Scientist: How does a nanobody grip helices that mix greasy side chains with acids and amides, next to a polar loop? It has to bury the first kind without stranding the others. The target is a HEAT repeat domain-containing protein from Methanomicrobiales.

Target sequence: MAYKWKNRTEVDEAVVVVMNSLDQGPDLSPWLVRTIKAAIADSDPEMGAYFHEEIKKHAPDAVRWFIK

Starting nanobody: QVQLVESGGGSVQAGGSLRLSCAASGNTSNIAIMGWFRQGPGKEREGVASIWTRSGNTYYTDSVKGRFTISQDNAKNTIYLQMNSLKPEDTAMYFCAGYDISVRRGNPGTFFHYWGRGTQVTVSS

Colleague: Every structure and binding outcome here is a prediction, with no measured affinity behind it. Numbering runs sequentially along each chain. At the start, the binder's I33, W52, Y99, I101 and F111 surround target V17, while its Y59 lies against target R34, T35 and A38.

Scientist: What does Y59→W/F111→T do?

Colleague: Predicted affinity decreases. In CDR3, F111 covers target V17, S29, W31 and L32, which threonine is probably too small to do. The variant has no reliable pose, though, and the bulkier tryptophan in CDR2 may contribute.

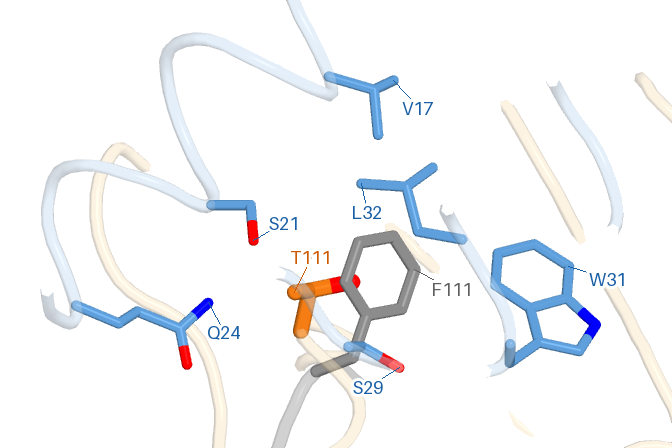
F111→T near target V17, W31 and L32, with the old side chain gray, the new one orange and target residues blue. Each close-up shows one of several predicted models, with close polar atoms joined by dashes; the text follows the consensus of the predictions, so the two can differ.

Scientist: And Y59→M/V103→L?

Colleague: This design is superior by the score and becomes the parent sequence. M59 keeps target T35 and A38 and trades R34 for Y3, while CDR3 position 103 only grazes target N20 either way. Flexible methionine may fit the helix better than a ring, but neither substitution is tested alone.

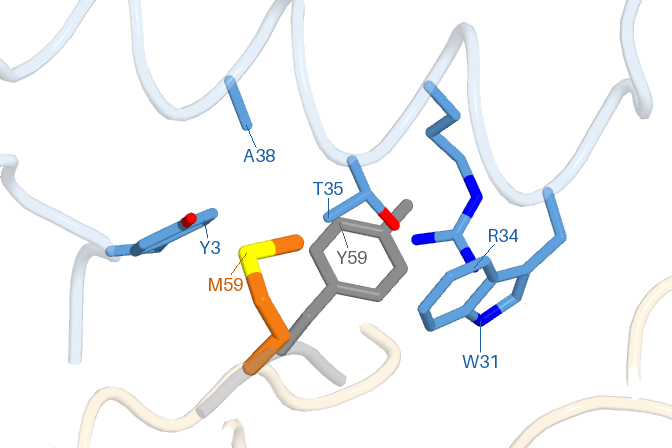
Y59→M beside target Y3, R34, T35 and A38.

Scientist: How does G106→L/F111→T fare?

Colleague: It is predicted to destabilize the complex greatly. No dependable pose emerges. Threonine again removes the ring from the hydrophobic patch, and leucine may strain CDR3 where glycine skims target Q24.

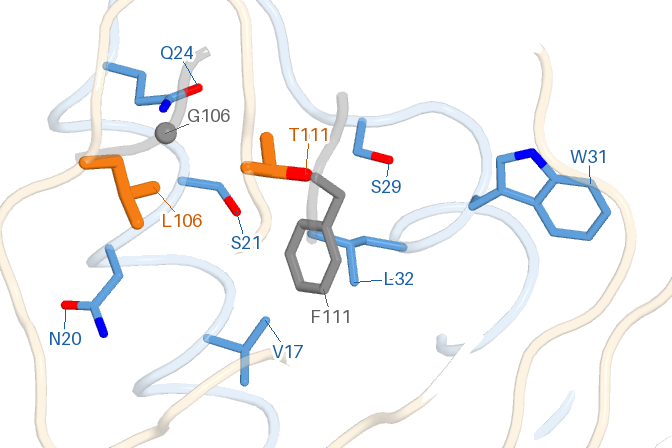
G106→L/F111→T with target V17, Q24, W31 and L32.

Scientist: What about Y99→N/G106→S?

Colleague: Predicted affinity decreases sharply. The parent's Y99, in CDR3, rests on target V17, and a short amide would cover that poorly. Serine also restricts the backbone more than glycine, but without a trustworthy pose both explanations are guesses.

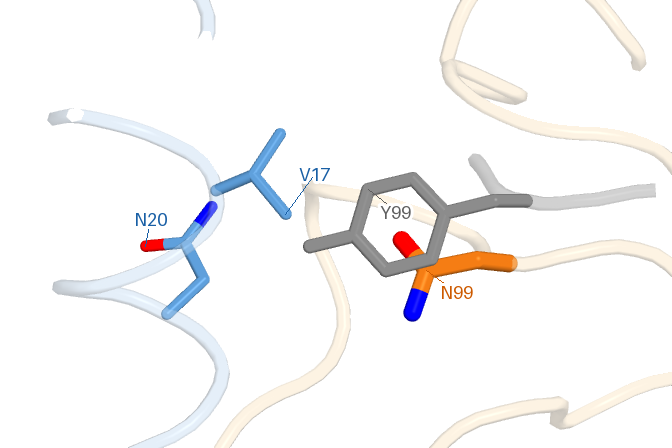
Y99→N near target V17 and N20.

Scientist: Suppose the substitutions are M59→Y/Y99→R.

Colleague: That design is far inferior by the score. Its placement is uncertain. Tyrosine at 59 is compatible with the starting pose, so suspicion falls on putting a charge beside nonpolar target V17.

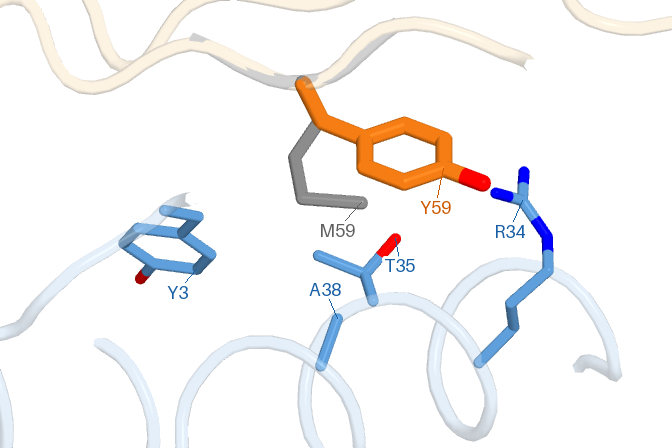
M59→Y, laid onto the earlier design's pose, with target Y3, R34, T35 and A38.

Scientist: What happens with T58→A/G106→A?

Colleague: The pair is predicted to destabilize the complex. CDR2 position 58 brushes target M1 and Y3 before and after, losing only a faint touch on A2, and 106 still skims Q24. These contacts don't explain the result.

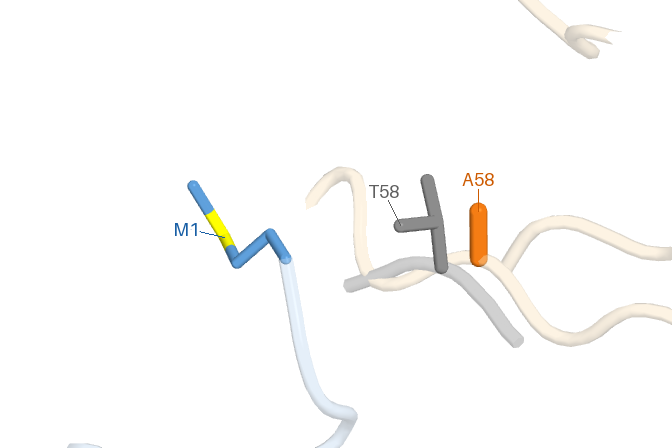
T58→A near target M1.

Scientist: And S50→G/Y99→L?

Colleague: There is a large decrease in predicted affinity, and no convincing pose. Glycine removes the CDR2 side chain that meets target W31. Leucine keeps 99 hydrophobic, so if that substitution is responsible, greasiness alone cannot replace tyrosine against target V17.

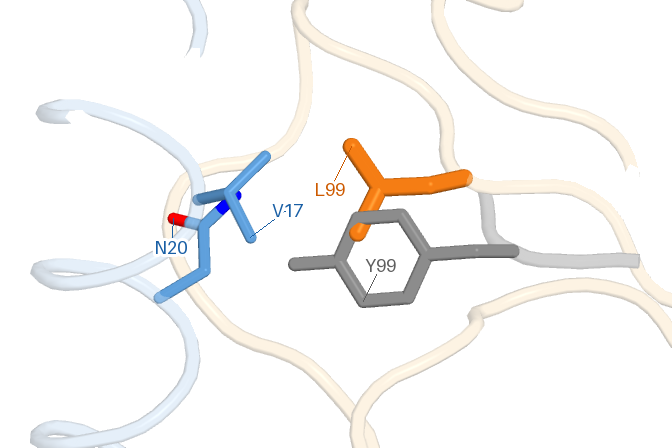
Y99→L near target V17 and N20.

Scientist: How about R105→K/F112→I?

Colleague: By the score it is much inferior, and the model cannot place it with confidence. Both sit in CDR3, where R105 hardly reaches target Q24 but F112 lies against target W31. Losing that aromatic contact is the likelier cause, though it isn't isolated.

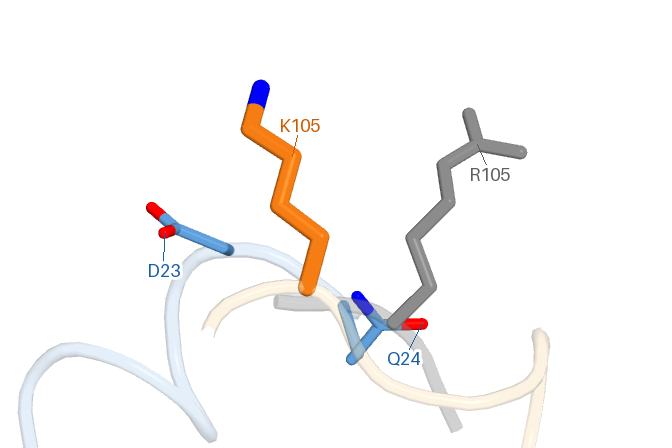
R105→K beside target D23 and Q24.

Scientist: What comes of R104→Y/F111→R?

Colleague: Strong destabilization of the complex is predicted. In the parent, R104 of CDR3 hovers near target N20, D23 and Q24, and F111 covers the hydrophobic patch. The pair moves a positive charge from one spot to the other, but the pose is too uncertain to show which change matters.

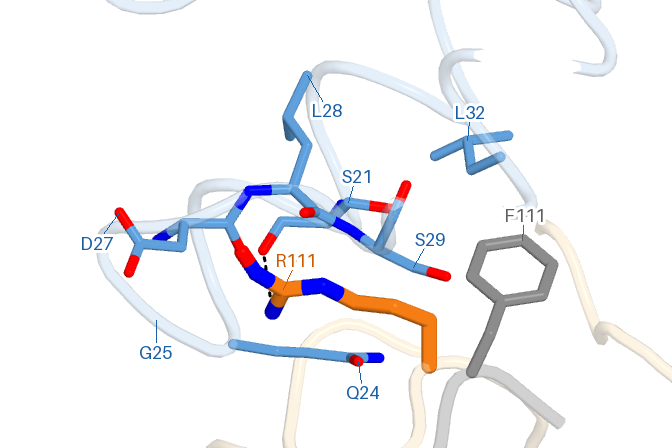
F111→R among target S21, Q24, D27, S29 and L32.

Scientist: And W52→H/R54→H?

Colleague: Predicted affinity decreases steeply, with no credible pose. In the parent's CDR2, W52 spans target Y3, E13, A14 and V17, and R54 forms a salt bridge with E13. Histidine is smaller than either and mostly neutral, so it could weaken both interactions.

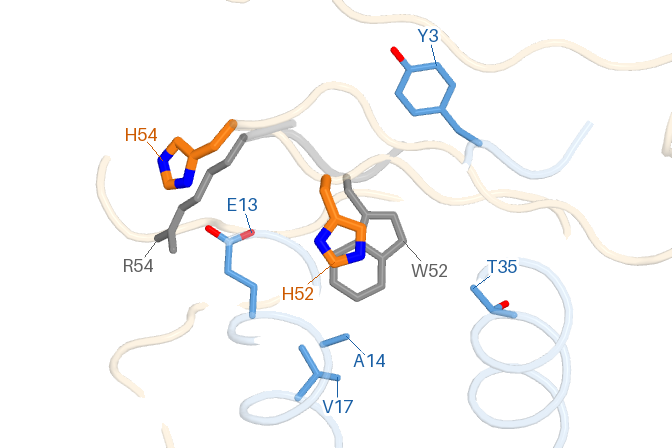
W52→H/R54→H facing target Y3, E13, A14 and V17.

Scientist: What does F111→R do alone?

Colleague: It is predicted to stabilize the complex, and the parent sequence now includes it. Arginine gives up target V17 and W31, keeps S29 and L32, lies along Q24, and hydrogen-bonds to S21 and the D27 backbone. Its long stem and polar tip seem to suit this boundary between greasy and polar surface.

The pose shifts too. Binder S50 gains a hydrogen bond to target T35, and binder A32 and W52 reach target E13 and W5, respectively. Binder I33 leaves target W31, W52 leaves Y3, and N57 loses its bond to E10. The result also implicates R104→Y in the earlier pair's decline, at least alongside R111.

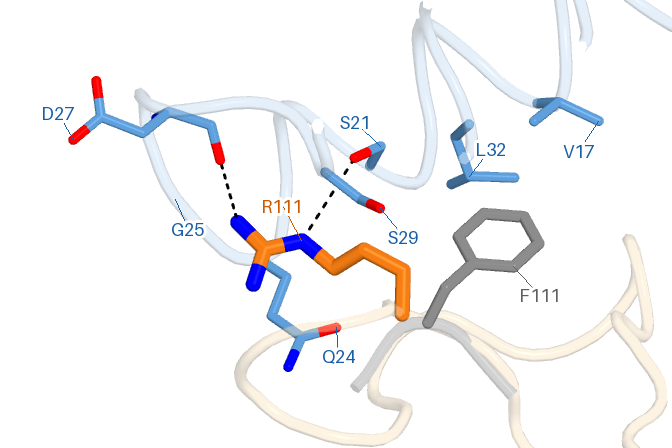
F111→R with target V17, S21, Q24, D27 and L32.

Scientist: What about R105→Y/G109→D?

Colleague: Predicted affinity increases, so both pass into the parent sequence. Tyrosine lies against target Q24 as arginine does. Where G109 only grazes target S29, D109 hydrogen-bonds to it through its own backbone, while binder N57 loses a bond to the target Y3 backbone. CDR3 may be better seated, but the credit can't be divided.

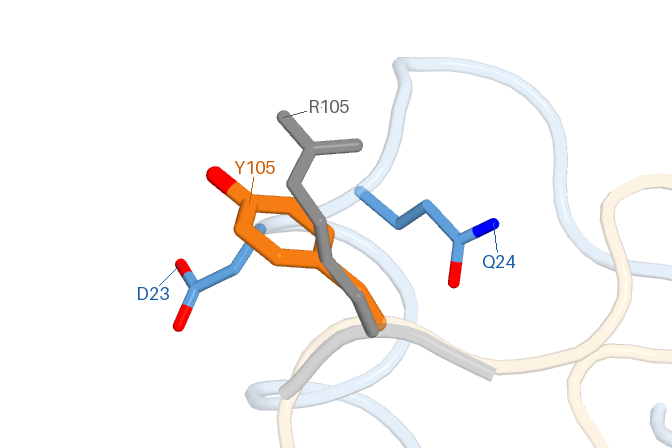
R105→Y beside target D23 and Q24.

Scientist: And N57→S/M59→Y?

Colleague: The design is inferior by the score. CDR2 position 57 still meets target K4 and A39, and 59 still meets W31, R34, T35 and A38. With the same partners throughout, the contacts offer no explanation.

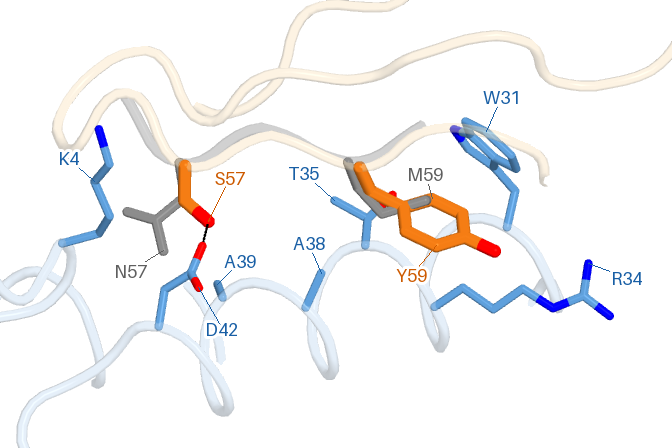
N57→S/M59→Y against target K4, W31, R34, T35, A38 and A39.

Scientist: How does M59→Y/R111→N compare?

Colleague: It is predicted to destabilize the complex severely. Y59 adds a hydrogen bond to target R34, and N111 bonds to Q24 and S29 instead of S21 and the D27 backbone. Other bonds form, but binder S50 and F112 lose interactions with target W31, and Y99 leaves L32. New hydrogen bonds apparently don't make up for disturbing that patch.

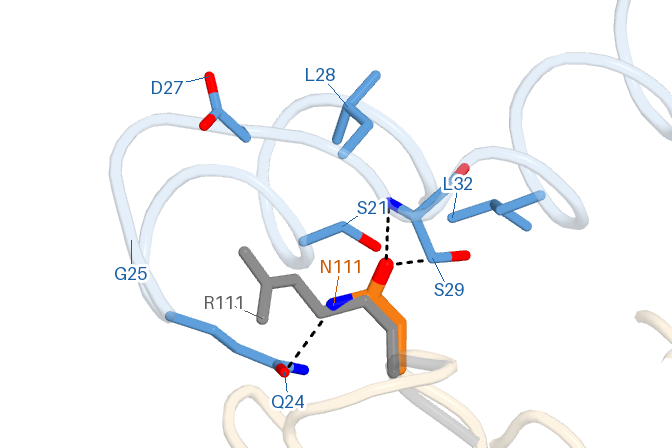
R111→N among target S21, Q24, D27, S29 and L32.

Scientist: What if the substitution is R111→A?

Colleague: Then predicted affinity decreases. Alanine loses both of arginine's hydrogen bonds and makes only faint contact with target S21, Q24, S29 and L32. Binder I101 gains packing on target V16 and V17, seemingly too little to compensate.

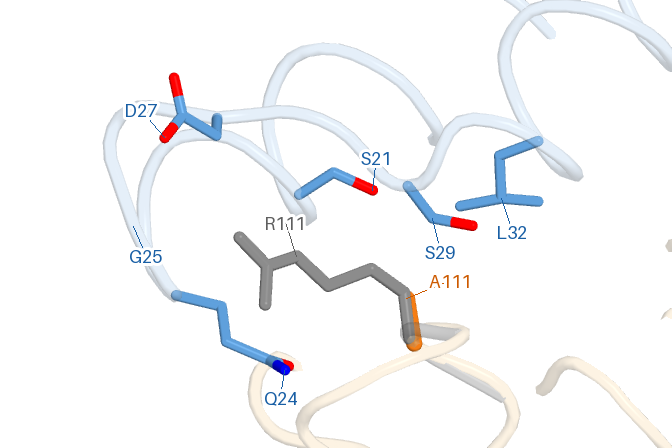
R111→A near target S21, Q24, D27 and L32.

Scientist: And G106→A?

Colleague: The score makes it inferior to the parent sequence. The backbone hydrogen bond from 106 to target Q24 survives, and a few contacts appear elsewhere. However, binder R111 loses its bond to target S21, and S50 loses its bond to W31 and its packing on T35. The added methyl may nudge the loop and, with it, the wider interface.

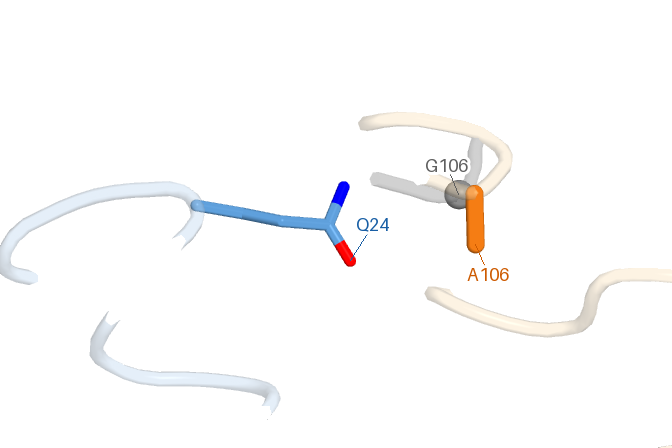
G106→A beside target Q24.

Scientist: Which design comes out best overall?

Colleague: The one carrying Y59→M/V103→L/R105→Y/G109→D/F111→R. It is far superior to the start by the score, and its interface is predicted with confidence.

Final sequence: QVQLVESGGGSVQAGGSLRLSCAASGNTSNIAIMGWFRQGPGKEREGVASIWTRSGNTMYTDSVKGRFTISQDNAKNTIYLQMNSLKPEDTAMYFCAGYDISLRYGNPDTRFHYWGRGTQVTVSS

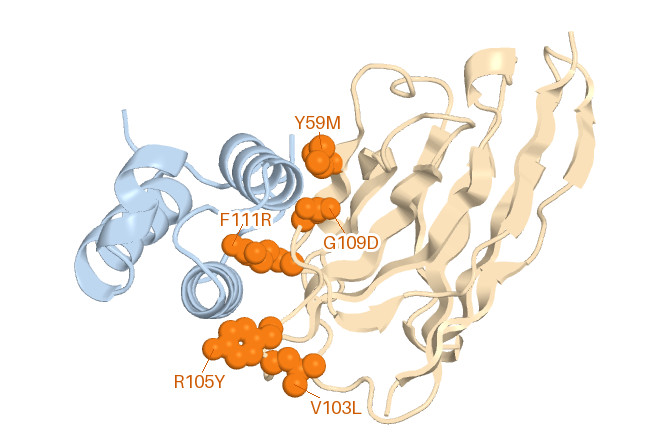
The whole final complex, with the target pale blue, the binder pale orange and side chains that differ from the start as orange spheres.

Scientist: So what does this target want from a binder?

Colleague: The predictions favor covering target V17, W31, L32 and T35 with large side chains: binder W52, Y99, F112 and a flexible M59, with small S50 hydrogen-bonding to W31 and T35. Around that core, they favor binder R54 and R104 paired with target E13 and D23, and CDR3 backbone bonds to target N20, Q24 and S29. Much of this rests on paired substitutions or modelled contacts alone.

The clearest evidence is for arginine at binder 111, long enough to lie on target L32 while bonding to S21 and the D27 backbone, and for glycine at 106. The predictions argue against short side chains at 111 or added bulk at 106 and, less directly, against replacing R104 or the aromatics at 52, 99 and 112.